# An antibody Fv against a C1 family peptidase

The target is a C1 family peptidase from Actinomycetes, or possibly one domain of it.

Target sequence: MKHDGVEDPLEEALAQLRPVILVVEVTDQFHWPNGDGIVAVPDVRATVGGYHAVTCVGAANHPVHGRLLLIKNSWGTEWGLGGYCWLPVDYLEGFAVQAAIIDVVSES

Starting Fv, numbered sequentially along each chain: VH: EVQLQQSGTVLARPGASVKMSCEASGYTYTYYVMHWVKQRPGQGLEWIGAIYSLNDYTSYIQKFKGKAKLTAVTSTTSVYMELSSLTNEDSAVYYCTLGVFPTGETYWGQGTLVTVSA VL: EIVLTQSPVTLSVTPGDSVSLSCRASRDVDNYLHWFQQTSHESPRLLIKYASILASGIPSRFSGSGSGTDFTLSINSVETEDFGMYFCQQSNAKPYTFGGGTKLEIK

Here is the predicted structure of the unmutated complex.
Amino acid sequence: MKHDGVEDPLEEALAQLRPVILVVEVTDQFHWPNGDGIVAVPDVRATVGGYHAVTCVGAANHPVHGRLLLIKNSWGTEWGLGGYCWLPVDYLEGFAVQAAIIDVVSES
Amino acid sequence: EVQLQQSGTVLARPGASVKMSCEASGYTYTYYVMHWVKQRPGQGLEWIGAIYSLNDYTSYIQKFKGKAKLTAVTSTTSVYMELSSLTNEDSAVYYCTLGVFPTGETYWGQGTLVTVSA
Amino acid sequence: EIVLTQSPVTLSVTPGDSVSLSCRASRDVDNYLHWFQQTSHESPRLLIKYASILASGIPSRFSGSGSGTDFTLSINSVETEDFGMYFCQQSNAKPYTFGGGTKLEIK
């Protein structure tokens, strides 16, 4: 199921430099980002859908893969790019279940 | 324009250490990876390792673990590579390269020549 | 570690010829294959990124094609400044690796 509303509020939060917590389904592709740290979007949903919370801290455009989100994970520095990955927005459309904005400046 | 300036030629004796620098200018990116590449005379290119701007994490190929050490200076755009226990096999040109991820553009320094001789 | 094998090792041509250089990977690298040029006594420069995208400032006579394990760099109508070494490099897996290079030389 596509989460159209999640993408728009996420981009607004990142434009305001506010980190966003994402809860995503963990797939084989998420376990093994490539050498550039990019997670492939699965063609077919696997039946084993563990969920994991990660922090989205940025975004950028890739000339081939489109809009990517910079993700900080908690699985140590050997995962991805020193503990970070680039997650396609298309991954969110199929494999994200929720998002929450972290306001570190005004939380208080 | 993005430019990388490397430190000058090094003449060293076997067993010594050398520390070379790479300073980047002309960019405003917060996400970049500084790679280091070795080229022996008349030979191809060999990736040594990288240092990541977000957290100064370093990654090396196995051959260079313990041989090369990459560090960054947080108050500048300078990255350093130290090579230890030098041998004649370390004689080469060493390049720093800046990878601007995710666009895929890369920029190369002019190279640092290291010559190791008794 | 992914091995990249370039062929031919040397290619002798006359200016104006069109040429193709091959790079083959030992494992699938998807489109994470890049081409670099190194002319005499200079540092390498990026020609093609992600198999087929022309890098900034590179003349359109250069083009790249392929995906997976078989890649080609093409130069349409070689110019005198094109002679030198050409390297492929993959970024699909760490460690990043380079091909051994193809020398393009004047006949």
């Amino acid at each position: 199921m596509k989460h159209d509303g999640v993408e728009d509020p996420l981009e607004e939060a990142l434009a305001q430099l506010r980190p966003v917590i994402l809860v995503v389904e963990v797939t084989d592709q998420f376990h093994w980002p490539n050498g550039d740290g990019i997670v492939a979007v699965p063609d077919v949903r696997a039946t084993v859908g563990g969920y994991h919370a990660v922090t989205c801290v940025g975004a950028a455009n890739h000339p081939v893969h489109g809009r990517l989100l910079l993700i900080k994970n908690s699985w140590g520095t050997e995962w991805g790019l020193g503990g970070y990955c680039w997650l396609p927005v298309d991954y969110l459309e199929g494999f994200a279940v929720q998002a929450a904005i972290i306001d570190v400046v005004s939380e208080s | 324009e993005v430019q990388l300036q490397q430190s000058g030629t090094v003449l060293a004796r076997p067993g010594a250490s050398v520390k070379m620098s790479c300073e980047a200018s002309g960019y405003t990116y917060t996400y970049y990876v500084m790679h280091w590449v070795k080229q022996r005379p008349g030979q191809g290119l060999e990736w040594i390792g990288a240092i990541y701007s977000l957290n100064d994490y370093t990654s090396y190929i196995q051959k260079f673990k313990g041989k090369a050490k990459l560090t960054a200076v947080t108050s500048t755009t300078s990255v350093y590579m130290e090579l230890s226990s030098l041998t004649n096999e370390d004689s080469a040109v060493y390049y720093c390269t800046l990878g601007v991820f995710p666009t895929g553009e890369t920029y190369w320094g002019q190279g640092t020549l290291v010559t190791v001789s008794a | 570690e992914i091995v990249l094998t370039q062929s031919p090792v040397t290619l002798s041509v006359t200016p104006g010829d069109s040429v193709s250089l091959s790079c083959r990977a030992s494992r699938d690298v998807d489109n994470y294959l890049h081409w670099f040029q190194q002319t005499s006594h200079e540092s390498p420069r990026l020609l093609i990124k992600y198999a087929s995208i022309l890098a900034s400032g590179i003349p359109s006579r250069f083009s790249g094609s392929g995906s997976g394990t078989d890649f080609t760099l093409s130069i349409n109508s070689v110019e005198t400044e094109d002679f030198g070494m050409y390297f492929c490099q993959q970024s699909n897996a760490k460690p990043y690796t380079f091909g051994g290079g193809t020398k393009l030389e004047i006949k």

Every statement about binding here rests on a computed score for a predicted structure, not on measurement.

## VH Tyr57→Glu, VL Ser91→Tyr, VL Tyr96→Ser

With these mutations, predicted binding is weaker than for the starting Fv, which remains the working design. VL Tyr96 hydrogen-bonds to target Gly35 and Asp36, whereas serine makes no steady contact. VL Tyr91 packs against both residues but gives up the bonds from Ser91 to Asp36, and VH Glu57 loses target Gly82. Depriving the Asp36 carboxylate of donors is a plausible cost.

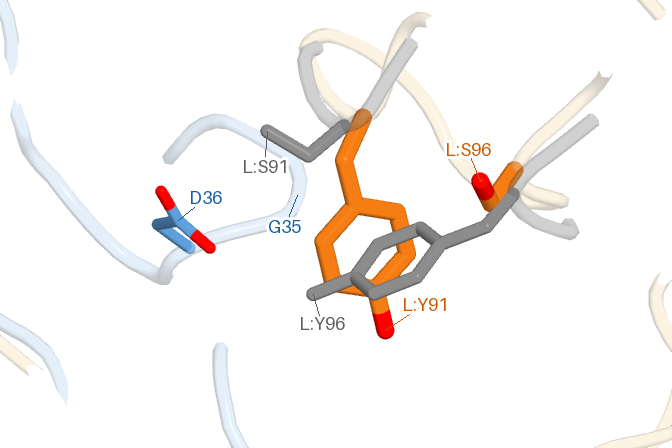
VL Ser91→Tyr and Tyr96→Ser beside target Gly35 and Asp36, with old side chains gray, new ones orange and target residues blue. Each close-up shows one of several predicted models, with close polar atoms joined by dashes; the text counts only contacts that most of the models share.

## VH Asn55→Glu, VL Ser91→Ala, VL Tyr96→His

Predicted affinity falls sharply, and the variant cannot be placed reliably on the target. In the working design, VH Asn55 bonds to the backbone of target Gly82, while VL Ser91 and Tyr96 bond to target Asp36. Both hydroxyls are now gone, and glutamate lacks the amide donor, though no single loss can be blamed.

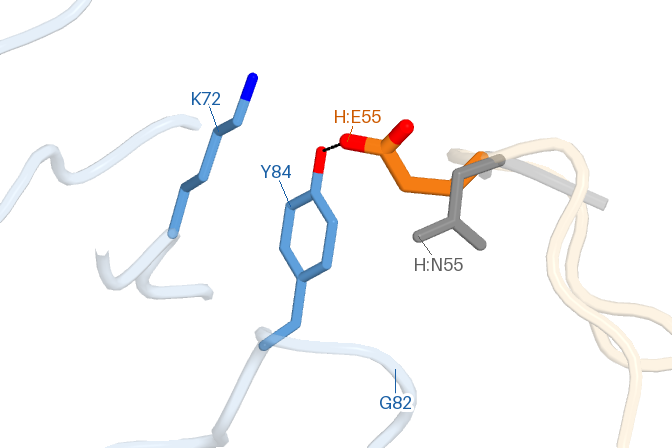
VH Asn55→Glu with target Lys72, Gly82 and Tyr84.

## VH Tyr57→Asn, VH Pro102→Ala, VL Tyr32→Met

This variant is inferior by the score. VL Tyr32 bonds to target Asn34 and His65 and packs on Ile38, while methionine only rests against Asp36. VH Ala102 loses the proline's packing on target Ala60, His62 and Trp86. VH Asn57 gains a bond to the target Gly82 backbone, apparently too little compensation.

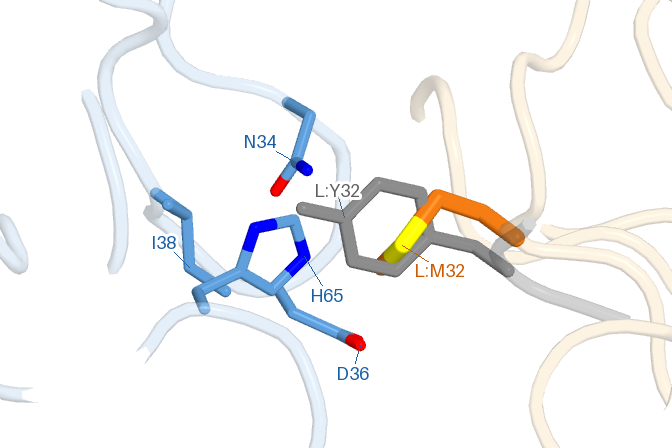
VL Tyr32→Met among target Asn34, Asp36, Ile38 and His65.

## VH Tyr31→Arg, VH Tyr52→Phe, VH Pro102→Val

The modelled interface deteriorates greatly, and no dependable pose emerges. In the working design, VH Tyr31 lies on target Leu70 and Trp86, VH Tyr52 on Leu81, and VH Pro102 on Ala60, His62 and Trp86. Arginine may suit that largely nonpolar surface poorly, but the other mutations could contribute.

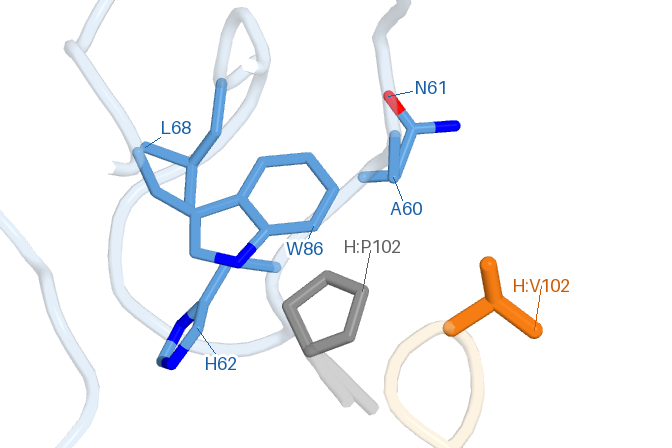
VH Pro102→Val, laid onto the working design's pose, near target Ala60, His62 and Trp86.

## VH Tyr31→Met, VL Asn31→Ile, VL Asn92→Leu

Predicted affinity decreases, and the binding position is again uncertain. Methionine removes the VH ring that covers target Leu70 and Trp86, and leucine cannot reproduce the side-chain bond from VL Asn92 to target Asn34. VL Asn31 only grazes target Val64 and His65, so it has less to lose.

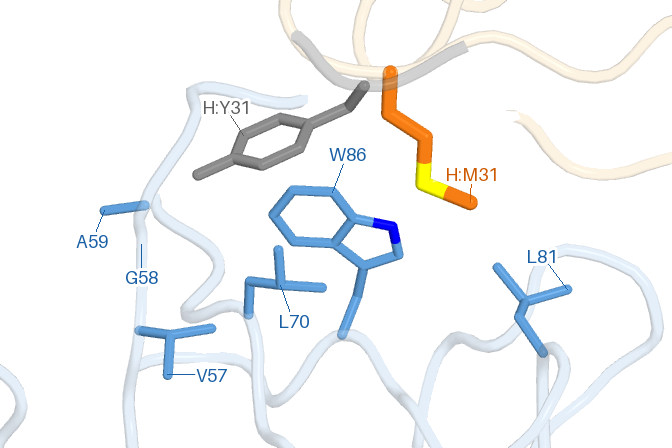
VH Tyr31→Met near target Leu70, Leu81 and Trp86.

## VH Phe101→Asn, VL Asn31→Asp, VL Tyr50→Lys

Predicted binding is much weaker, with no trustworthy model of the complex. VH Phe101 packs on target Asp36, Ile38 and Trp86, and VL Tyr50 bonds to target His62 while covering Pro63 and Val64. Exchanging both rings for polar side chains probably sacrifices buried surface.

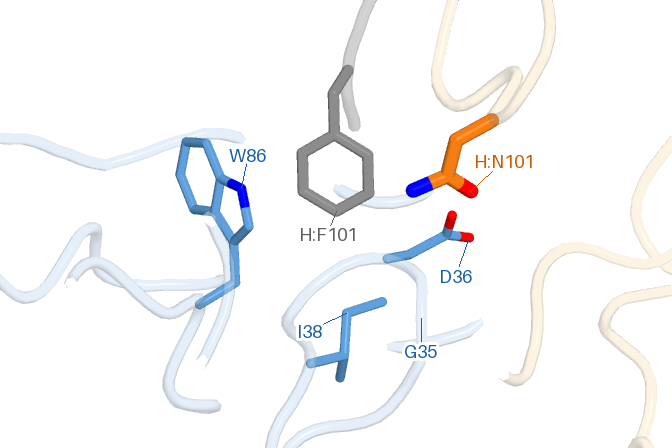
VH Phe101→Asn, laid onto the working design's pose, near target Asp36, Ile38 and Trp86.

## VH Pro102→Glu

Predicted affinity rises, and this variant becomes the working design. Glutamate only brushes target residues Ala60 to Pro63, giving up the proline's packing, so its own contacts do not explain the gain. Elsewhere, VH Tyr31 reaches target Ala60, VH Asn55 reaches Tyr84 and VH Tyr57 reaches Leu81, while VL Tyr50 and Ile53 stop packing on Pro63. The benefit may come from the Fv settling differently.

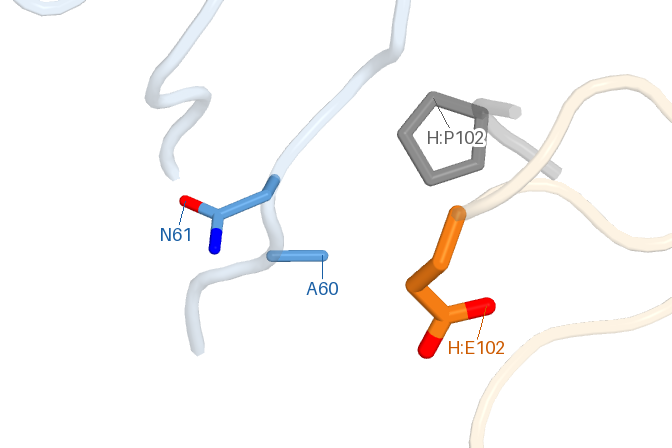
VH Pro102→Glu near target Ala60 and Asn61, with the old binder laid onto the new pose.

## VL Ile53→Leu

Predicted binding is essentially unchanged, and isoleucine stays. Isoleucine skims target Val64, and leucine skims Pro63 and Val64. Although VL Tyr50 regains its packing on target Pro63, this peripheral position seems indifferent to the choice of isomer.

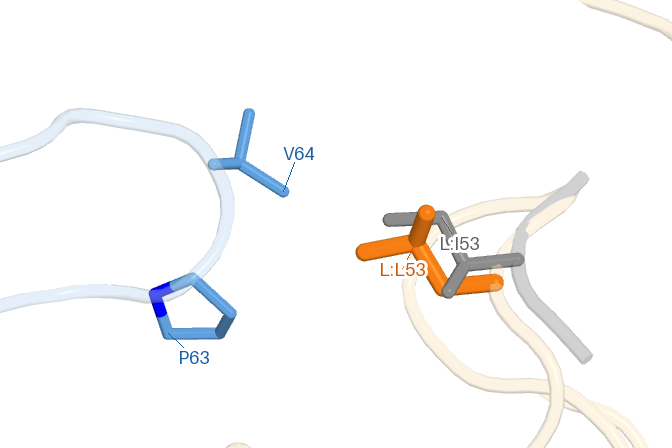
VL Ile53→Leu beside target Pro63 and Val64.

## VH Tyr52→Trp, VL Tyr32→Glu, VL Lys94→Leu

The modelled interface improves, and all three mutations enter the working design. VH Trp52 keeps the contact with target Leu81 and offers it a broader ring, a possible advantage. Other changes look costly. VL Glu32 retains the bond to target Asn34 but loses the tyrosine's packing and sits near the like-charged Asp36. VL Leu94 trades a bond to the target Gly80 backbone for glancing contact with Gly35 and Leu81, and VL Ser91 loses a bond to Asp36. The contacts leave the gain largely unexplained.

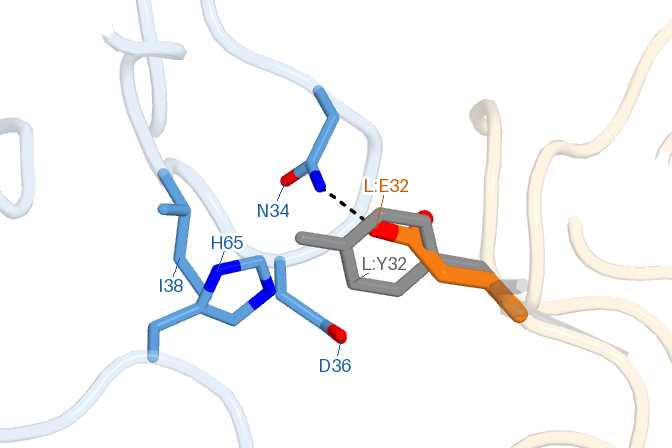
VL Tyr32→Glu among target Asn34, Asp36, Ile38 and His65.

## VH Val33→Ser, VH Leu54→Ile, VL Tyr96→Lys

Predicted affinity increases, and this set is also carried forward. VL Lys96 replaces the tyrosine's hydrogen bonds and packing with a salt bridge to target Asp36. VH Ile54 packs on target Leu70, Leu81 and Tyr84, where leucine was reaching only Tyr84. VL Ser91 and Leu94 also engage target Gly35, while VH position 33 makes no steady contact before or after. Charge pairing and fuller nonpolar packing are both credible causes.

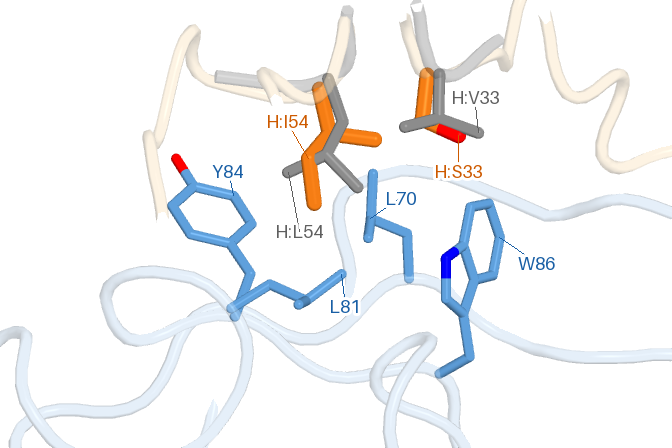
VH Leu54→Ile and Val33→Ser with target Leu70, Leu81, Tyr84 and Trp86.

## VH Asn55→Ser, VH Phe101→Asn, VL Leu94→Gly

Here predicted affinity falls steeply, and the working design is retained. VH Phe101 now nestles among target Ile38, Ala60, His62, Leu68 and Trp86, and asparagine holds none of them steadily. The pose shifts, VH Ile54 leaves target Leu70 and Leu81, and VL Gly94 hardly reaches Gly35. Since VH Ser55 preserves its predecessor's contacts with target Leu81 and Tyr84, the vacated hydrophobic site is the likelier cause.

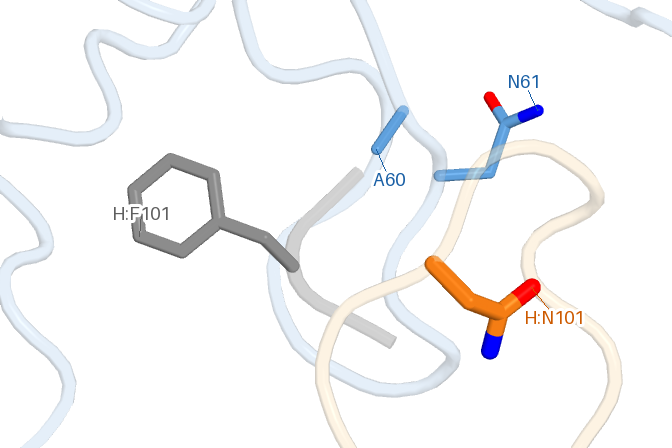
VH Phe101→Asn near target Ala60 and Asn61, with the old binder laid onto the new pose.

## VH Tyr57→Asp, VL Tyr50→Trp, VL Ala93→Gly

The variant is far inferior by the score. VH Asp57 keeps target Gly82 but loses Leu81. VL Trp50 still covers target His62 and Val64, without the tyrosine's bond to His62, and VL Glu32 loses the bond it makes to His65 in the working design. VL position 93 is marginal to target Gly35 either way. Lost packing and hydrogen bonds may add up.

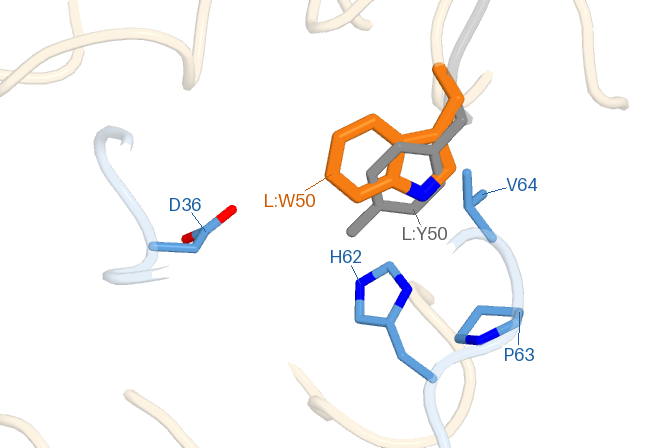
VL Tyr50→Trp with target Asp36, His62, Pro63 and Val64.

## VH Trp52→Tyr, VH Ile54→Tyr, VL Lys96→Ser

Predicted binding is weaker with this combination. VL Ser96 forfeits the salt bridge to target Asp36, and VL Ser91 loses its backbone bond to Gly35. VH Tyr52 still packs on target Leu81, while VH Tyr54 exchanges Leu81 for Trp86. With packing mostly rearranged, the missing charge pair is the leading suspect.

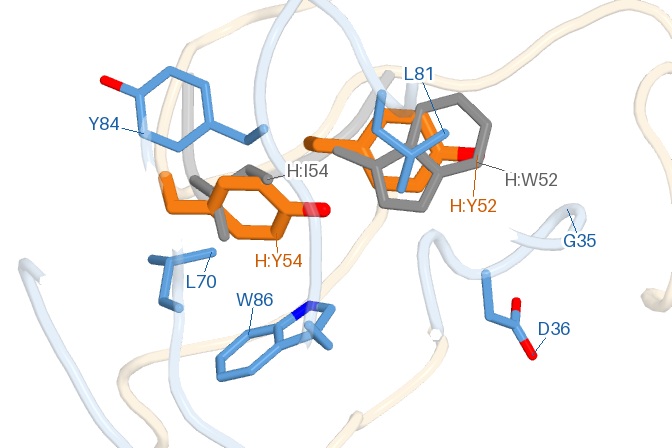
VH Ile54→Tyr and Trp52→Tyr with target Leu70, Leu81, Tyr84 and Trp86.

## VH Phe101→Leu

Predicted affinity holds about level, and phenylalanine is kept. Leucine maintains contact with target His62, Leu68 and Trp86, though not Ile38 or Ala60. Set beside the asparagine variants, this suggests that hydrophobic bulk matters more here than aromaticity.

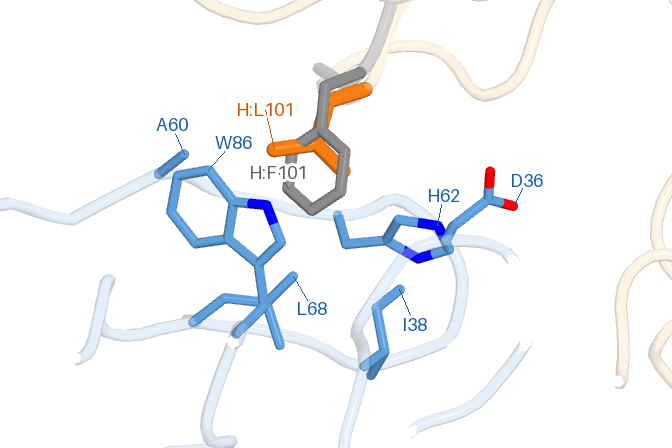
VH Phe101→Leu among target Ile38, Ala60, His62, Leu68 and Trp86.

## VH Tyr57→Arg, VL Glu32→Leu, VL Leu94→Met

The modelled interface deteriorates markedly. VL Leu32 packs on target Asn34 but cannot form the glutamate's bonds to Asn34 and His65. VH Arg57 gains target Thr77 and a bond to the Gly82 backbone, yet loses Leu81. VL Met94 covers target Gly35 as leucine does. The losses apparently outweigh both the new contacts and the removal of a negative charge beside target Asp36.

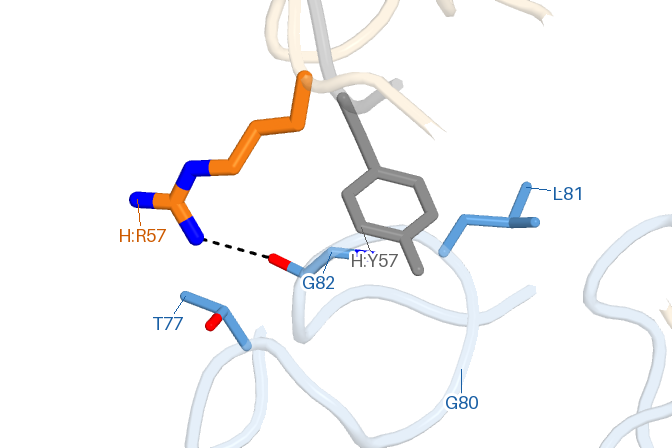
VH Tyr57→Arg near target Thr77, Gly80, Leu81 and Gly82.

## VH Tyr57→Glu, VL Ser91→Asp, VL Leu94→Ala

Predicted affinity decreases substantially. VL Asp91 adds a backbone bond to target Asn34 and packs on Gly35 and Asp36, but brings another carboxylate close to Asp36, where repulsion is likely. VH Glu57 loses target Leu81, and VL Ala94 makes only faint contact around Gly35.

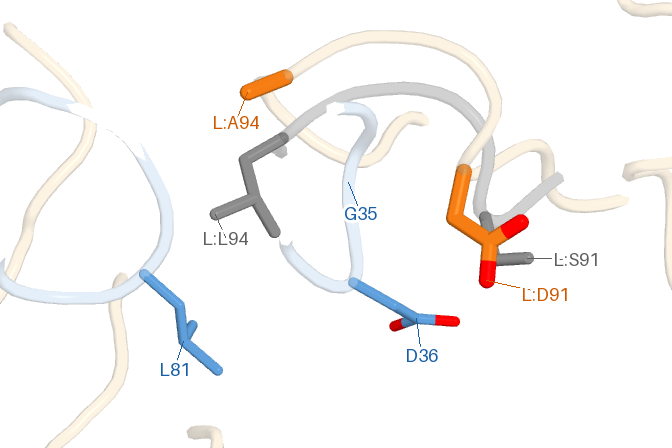
VL Ser91→Asp and Leu94→Ala with target Gly35, Asp36 and Leu81.

## The resulting design

The best design carries VH Val33→Ser, Tyr52→Trp, Leu54→Ile and Pro102→Glu, with VL Tyr32→Glu, Lys94→Leu and Tyr96→Lys. Its predicted binding is far stronger than that of the starting Fv, and its interface is modelled with confidence.

Final sequence: VH: EVQLQQSGTVLARPGASVKMSCEASGYTYTYYSMHWVKQRPGQGLEWIGAIWSINDYTSYIQKFKGKAKLTAVTSTTSVYMELSSLTNEDSAVYYCTLGVFETGETYWGQGTLVTVSA VL: EIVLTQSPVTLSVTPGDSVSLSCRASRDVDNELHWFQQTSHESPRLLIKYASILASGIPSRFSGSGSGTDFTLSINSVETEDFGMYFCQQSNALPKTFGGGTKLEIK

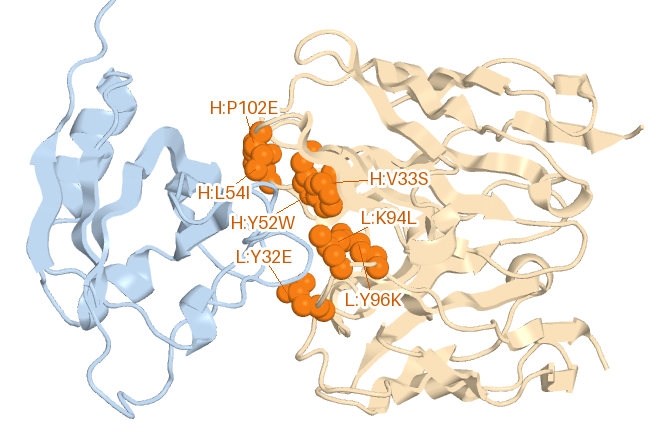
The whole final complex, with the target pale blue, the binder pale orange and side chains that differ from the start as orange spheres.

## What the target wants

The predictions favor nonpolar coverage from VH. Phenylalanine or leucine at VH 101 suits the site around target Leu68 and Trp86, with VH Tyr31 alongside. VH Trp52, Ile54 and Tyr57 cover the patch formed by target Leu70, Leu81 and Tyr84, and VH Asn55 bonds to the adjacent backbone. Glutamate is preferred over proline at VH 102, the only gain traced to a single mutation.

From VL, they favor polar partners: Lys96 for target Asp36, a hydrogen-bonding side chain at position 32 for Asn34 and His65, and Tyr50 for His62. The backbones of VL Ser91 and Asn92 bond to target Gly35, against which VL Leu94 packs.

Features to avoid, all inferred from variants with several mutations, are asparagine at VH 101, loss of the tyrosine at VH 31 or 57, a nonpolar side chain at VL 32, aspartate at VL 91 and serine at VL 96.